Q: The target is a HicB family antitoxin of a type II toxin-antitoxin system from Acetobacteraceae: MTTQVYPAILLKDAGAAADAPIGVVFPDLPGCTSQGDDPRHAAEMAMEALAAHAEATAADGENLPEPSAPGTTPDWLDPRESEVVAHLLVPVELPGRSVRVNITMDEGLLQRVDRAAASHGFTRSGLLAEAVRTWLRRDKDTPRRRRA

The starting design is a 94-residue minibinder: DRESYKRFQFEAFRFFRKLYRALKKVLEKLSEDGIELSEEEFEKLLEEYEKRFKEFLEDIASSGDVDDEFRRFTRQLYKDFKLHLRSIVKKFLR

Backbone model:
């Protein structure tokens, strides 16, 4: 388990009402976003979004990019469109860092893996990791009822 | 219900990354080939990717329980998508 810290920005649309929802953007992590009703709620949602995004990234067999230095507004934010409400530094526990492994596999099986990965939008490593996670979930669930 | 929401988030984050990466790769290829797109052509490309993302979100929404928090998250995710994609396109308009 490794703790990383990512900068996040709380945003509103420029000119939005005082009670408008507050969006969360992580400049380093496209797609890692959420929103809250107020700054405190948005900060809580930021932590949850980052954790979920890290989990989803690990499921694809990938690592998060390195965090940027805190405290600067990204050049791509336009103050005419968005108002910065706050800057946050959001910690996340990374459940596991991707590690390079060398494996040997039947050539025919590997070709089937690569075709399936391509057709479903996975990388080779992503499909293999998902298959292993699926097997491990079923292995843990087999002695007990699946509905729980 | 909590498990369904987490699964939706998980799938949405994965799809976003795939689509963002695909667009970025297209733009990088155009730049490497020396192909310049007009502002209108970039906007049409963005609209195509935005449409694919919106359709994905609608498909997920139609297959599960949808409440107001789910809809708000989906809306914010779409805003984040547009923000990041427009940002990367601006780098290629110069």

How does it sit on the target?

A: The structures here are modelled, so every effect on binding is a prediction, not a measurement. On the binder's first helix, Phe10, Phe13 and Phe16 cover a target surface running from Ala59 past His53 to the loop at Pro30 and Gly31, while Arg14, Arg17 and Arg21 pair with target Asp60 and Glu62. The third helix lies across the target's Thr33 strand and reaches its Trp76. This design is our first reference.

Q: How would you characterise the impact of Phe13His, Arg14Leu and Leu77Ile on the bound state?

A: It is predicted to be destabilised. In the reference, Phe13 rests against target Gly31, Ala52 and His53, Arg14 pairs with target Asp60, and binder Leu77 meets target Gly31 and Thr33. The variant cannot be placed reliably. Lost hydrophobic packing and charge pairing are plausible causes.

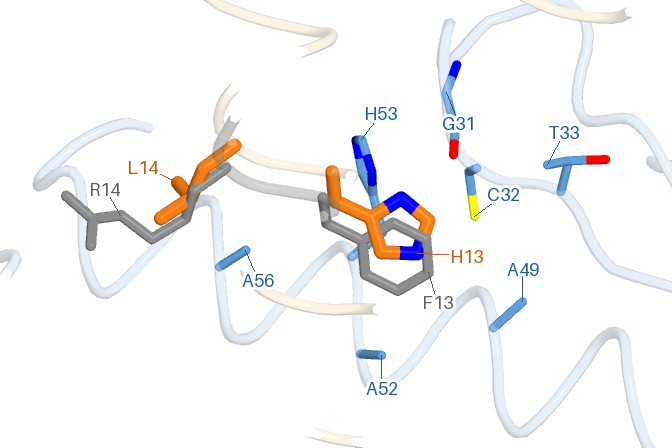
Phe13His and Arg14Leu near target Gly31, His53 and Ala56, with old side chains gray, new ones orange and target residues blue. These views use one predicted model apiece and draw its polar contacts as dashes; the discussion ignores those that don't recur across predictions.

Q: Should the combination of Arg14Met, Phe73Ile and Gln76Met be avoided?

A: Yes, predicted binding drops, and no convincing bound arrangement emerges. Methionine can reproduce neither Arg14's salt bridge to target Asp60 nor Gln76's hydrogen bond to target Thr33, which may explain the drop. Phe73 only grazes that strand to begin with.

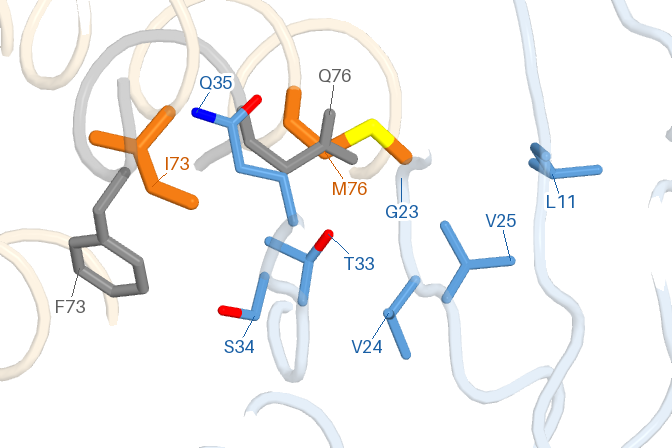
Gln76Met and Phe73Ile beside target Thr33, Ser34 and Gln35.

Q: After Phe10Trp, Arg72Ser and Asp80Pro, does the binder bind more or less avidly?

A: Far less avidly, the predictions suggest, and its position is uncertain. The mutations disturb Phe10's packing against target Ala56 and Ala59, Arg72's salt bridge to target Asp37, and Asp80's hydrogen bond to the target's Gly31 backbone. Proline may also distort the third helix.

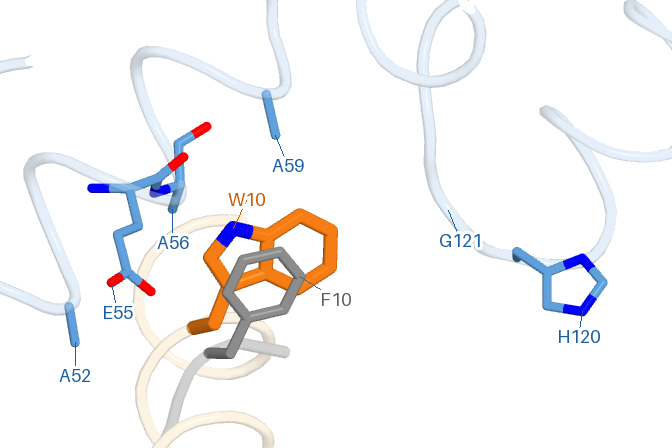
Phe10Trp near target Ala52, Ala56 and Ala59.

Q: Identify the impact of Phe10Ile, Phe73Met and Leu83Trp on binding strength.

A: Predicted strength increases, making this the reference. Ile10 keeps contact with target Ala56, and Met73 settles against target Thr33 and Ser34, which phenylalanine only brushes. Where Leu83 meets just target Trp76, Trp83 also reaches target Leu11 and Val25. Broader hydrophobic coverage probably outweighs some packing lost at binder Arg14 and Leu77, though no single mutation can be credited.

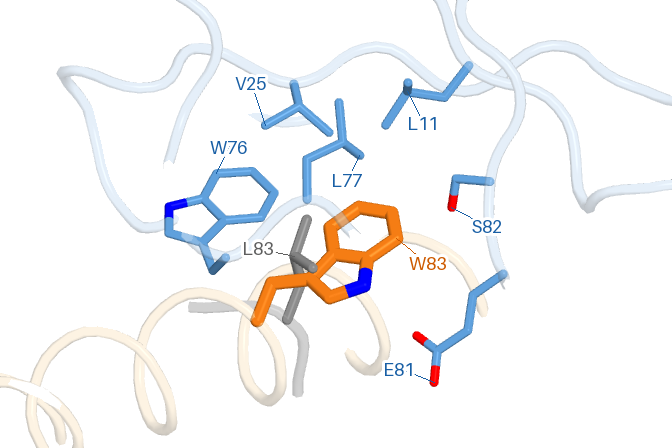
Leu83Trp among target Leu11, Val25 and Trp76.

Q: True or false: Asp80His would boost affinity.

A: False; computed affinity goes down. Asp80 hydrogen-bonds to the target's Gly31 backbone and rests against its Thr33, whereas histidine only skims that area. The bulkier ring seems unable to make the same close polar fit.

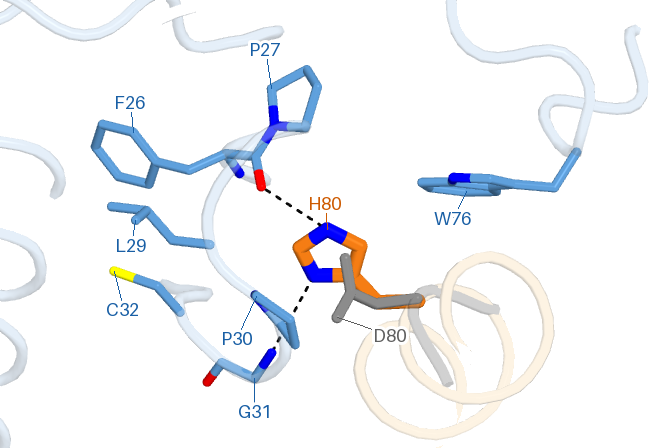
Asp80His near target Gly31 and Cys32, with the old binder laid onto the new pose.

Q: What does Arg17Phe do to the bound state?

A: It is greatly destabilised in the prediction, with no dependable placement. Arg17, on the first helix, forms salt bridges with target Asp60 and Glu62. Phenylalanine offers these acids no charge, so that pairing is probably a major anchor.

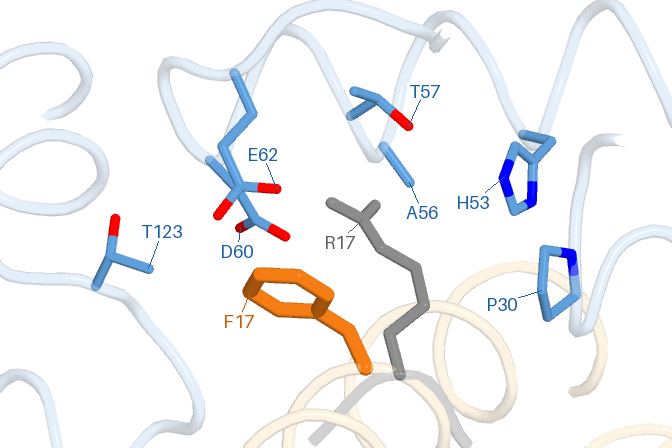
Arg17Phe near target Asp60 and Glu62, with the variant laid onto the earlier design's pose.

Q: Should Phe13Leu with Phe16Gln and Asp80Asn be avoided?

A: Yes, modelled binding drops. Leu13 still meets target Gly31 and His53, but Gln16 loses the ring's packing on target Pro30. Asn80 stays against target Thr33 without the hydrogen bond to target Gly31. A looser hold on this loop is a likely cause.

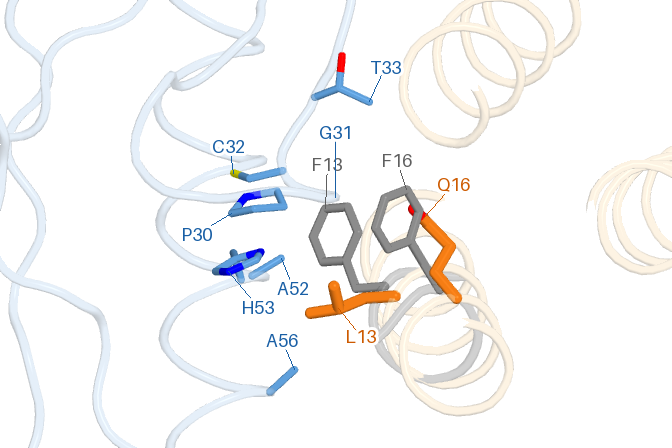
Phe13Leu and Phe16Gln beside target Pro30, Gly31 and His53.

Q: With Arg14Phe, Arg21Gln and Asp80Pro, is binding more or less avid?

A: Much less avid, by prediction, and the variant's contacts cannot be trusted. It gives up the charges that pair Arg14 with target Asp60 and Arg21 with target Glu62. Proline also removes the side chain that bonds to target Gly31 and may kink the helix.

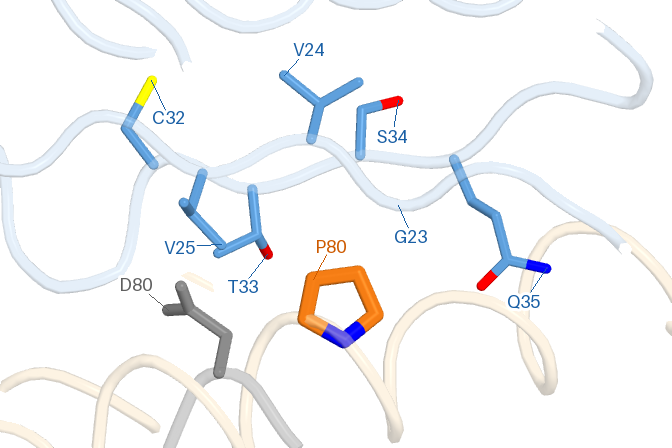
Asp80Pro near target Val25, Cys32 and Thr33.

Q: Identify the effect of Tyr20Phe, Gln76Ile and Lys90Tyr on binding strength.

A: Predicted strength is essentially unaffected, so the reference stays. Phe20 meets target Pro30 as tyrosine does, and position 90 remains peripheral. Ile76 trades a hydrogen bond with target Thr33 for nonpolar contact with target Gly23 and Thr33. Elsewhere, new hydrogen bonds from binder Lys79 and His84 may offset Arg17's lost bridge to target Glu62.

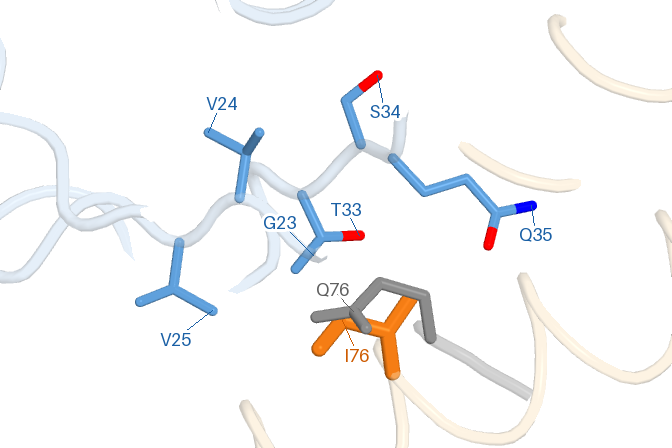
Gln76Ile beside target Gly23 and Thr33.

Q: True or false: Arg2Asn, Lys79His and His84Met would raise affinity.

A: False; expected affinity falls sharply, leaving no clear binding position. Arg2 and Lys79 pair with target Glu48 and Asp13 respectively, and His84 nestles against target Pro27, Pro30 and Trp76. Removing positive charge probably hurts, but the three effects cannot be separated.

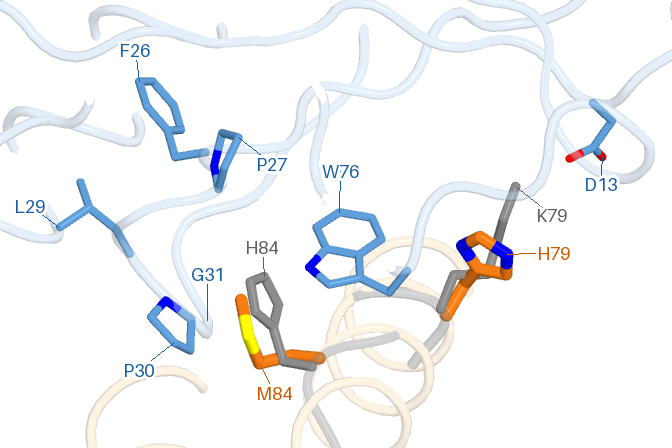
His84Met and Lys79His near target Asp13, Pro30 and Trp76, with the variant laid onto the earlier design's pose.

Q: How would you characterise the bound state after Phe16His?

A: It is predicted to be stabilised, and His16 joins the reference. Both rings lie against target Pro30 and Gly31, so the contacts do not explain the gain. A smaller, polar ring may better suit the loop's backbone.

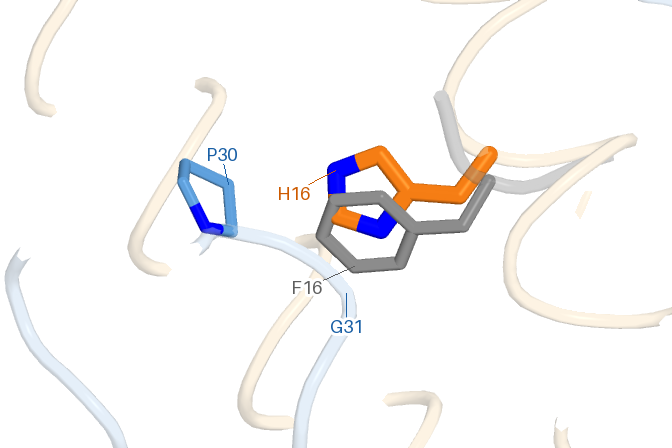
Phe16His beside target Pro30 and Gly31.

Q: Should Lys90Arg be avoided?

A: Not necessarily; it is predicted to be neutral. Near the end of the third helix, lysine hardly reaches target Asp75, while arginine leans on target Trp76. That edge contact apparently adds little, and the reference keeps Lys90.

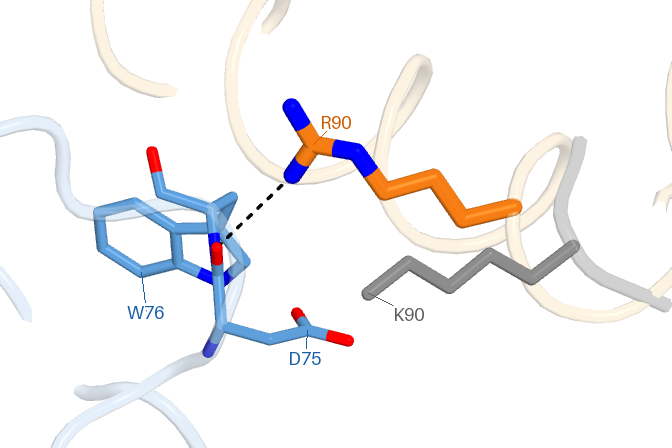
Lys90Arg near target Asp75 and Trp76.

Q: After Arg72His, Gln76Ile and Leu77Ala, does the binder hold on more or less avidly?

A: More avidly, the modelling suggests, and all three enter the reference. His72 keeps packing against target Pro21 and Gln35 but loses arginine's hydrogen bond to the latter and its bridge to target Asp37. Ile76 covers target Gly23 and Thr33 without glutamine's hydrogen bond, and Ala77 largely withdraws from Thr33.

Elsewhere, Gln9 gains a hydrogen bond to target Ser34, His16 gains one to the target's Gly31 backbone, and Arg75 pairs with target Asp13. Smaller side chains may let the helices settle differently. Since Gln76Ile also appears in a neutral round, it may not suffice alone.

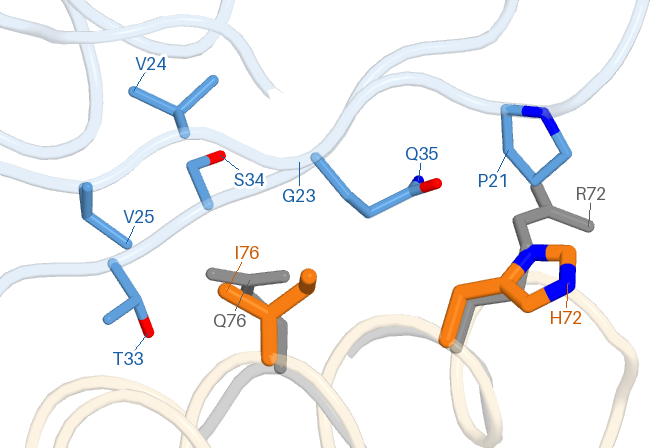
Gln76Ile and Arg72His near target Pro21, Gly23, Thr33 and Gln35.

Q: Identify how Ser4Lys, Ile76Phe and Trp83Gln affect binding strength.

A: Computed strength is about the same, and the reference stands. Position 4 has no lasting target contact either way. Phe76 leaves target Thr33 and spreads over target Pro21, Ile22, Gly23 and Gln35. Gln83 loses target Leu11 and Val25 but hydrogen-bonds to target Glu81, as Lys79 now does, while Gln9 and His16 lose bonds to the target's backbone. Gains and losses seem to cancel.

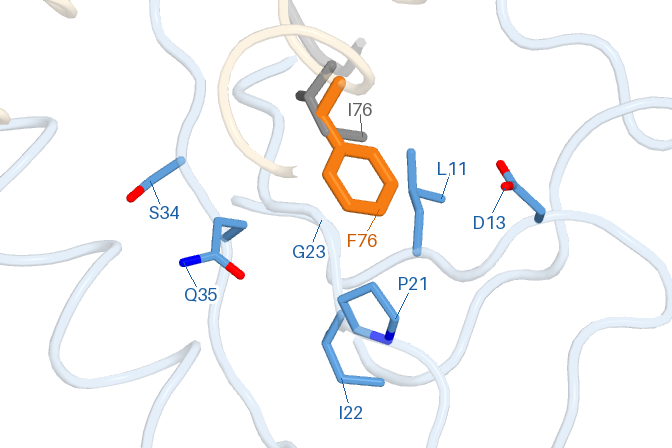
Ile76Phe near target Pro21, Ile22 and Gln35.

Q: True or false: Phe13Ala, Lys18Glu and Arg75Gln would boost affinity.

A: False; predicted affinity drops steeply. Ala13 still touches target Gly31 but falls short of target His53, and Gln75 loses the bridge to target Asp13. Lys18 only grazes target Ala118, and Glu18 finds no steady partner. A gap at position 13 and reduced positive charge could both contribute.

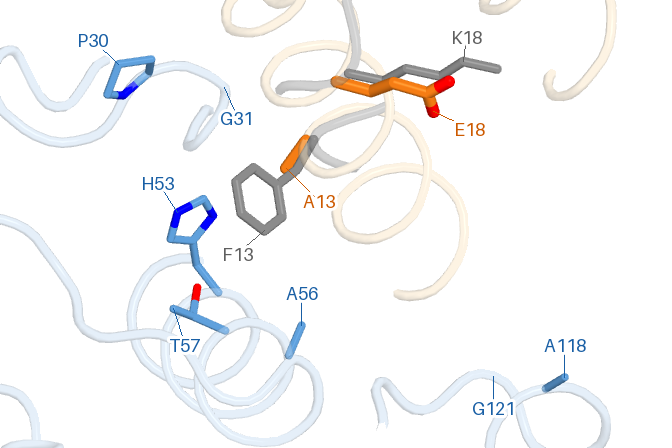
Phe13Ala and Lys18Glu near target Gly31, His53 and Ala118.

Q: How does His16Phe affect the bound state?

A: It is predicted to be destabilised, so His16 stays. Phenylalanine preserves the packing against target Pro30 and Gly31 but cannot hydrogen-bond to that glycine's backbone. This supports the inference that the loop prefers a ring with polar atoms.

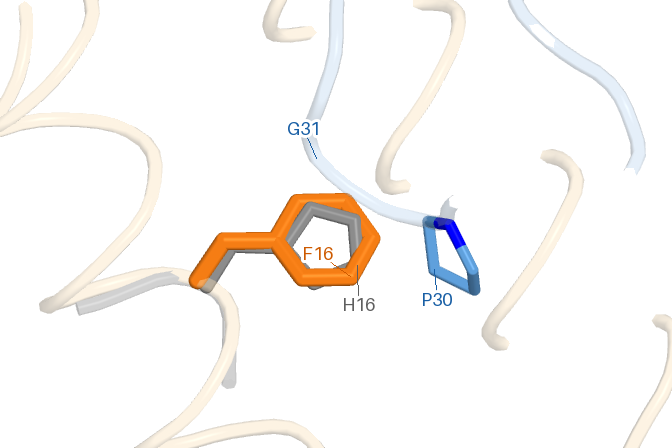
His16Phe beside target Pro30 and Gly31.

Q: Which design comes out best overall?

A: The current reference, with this sequence: DRESYKRFQIEAFRFHRKLYRALKKVLEKLSEDGIELSEEEFEKLLEEYEKRFKEFLEDIASSGDVDDEFRHMTRIAYKDFKWHLRSIVKKFLR

It carries Phe10Ile, Phe16His, Arg72His, Phe73Met, Gln76Ile, Leu77Ala and Leu83Trp. It is predicted to bind far better than the starting design, and its interface is modelled with confidence.

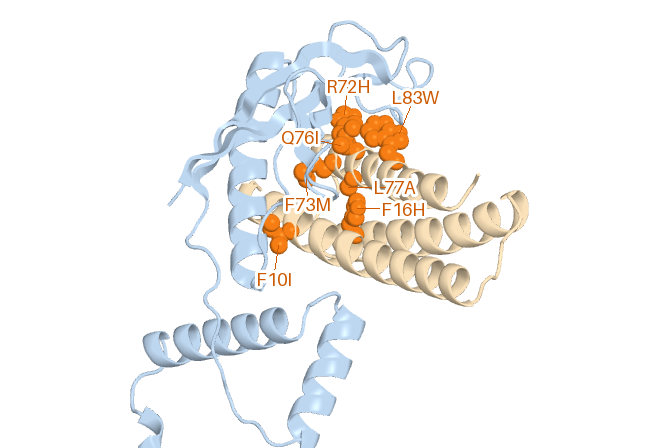
The whole final complex, with the target pale blue, the binder pale orange and side chains that differ from the start as orange spheres.

Q: What does this target want from a binder?

A: The predictions favor a close, partly polar fit around the target's Pro30 and Gly31 loop, provided by binder His16 and Asp80, and positive charge at binder Arg17, facing target Asp60 and Glu62. Single mutations support all three choices.

Combined rounds suggest, less directly, keeping Phe13 against target His53, Arg14 and Arg21 by that same acidic pair, and Arg75 and Lys79 near target Asp13. They also favor hydrophobic side chains at binder positions 10, 73, 76 and 83, and smaller ones at 72 and 77, although Gln83 is tolerated alongside Phe76 and Lys4.

The predictions argue against proline in the third helix, shrinking Phe13, and stripping the charges that face target Asp13, Asp60 and Glu62. Extra contact at the rim, as at binder position 90, appears to offer little.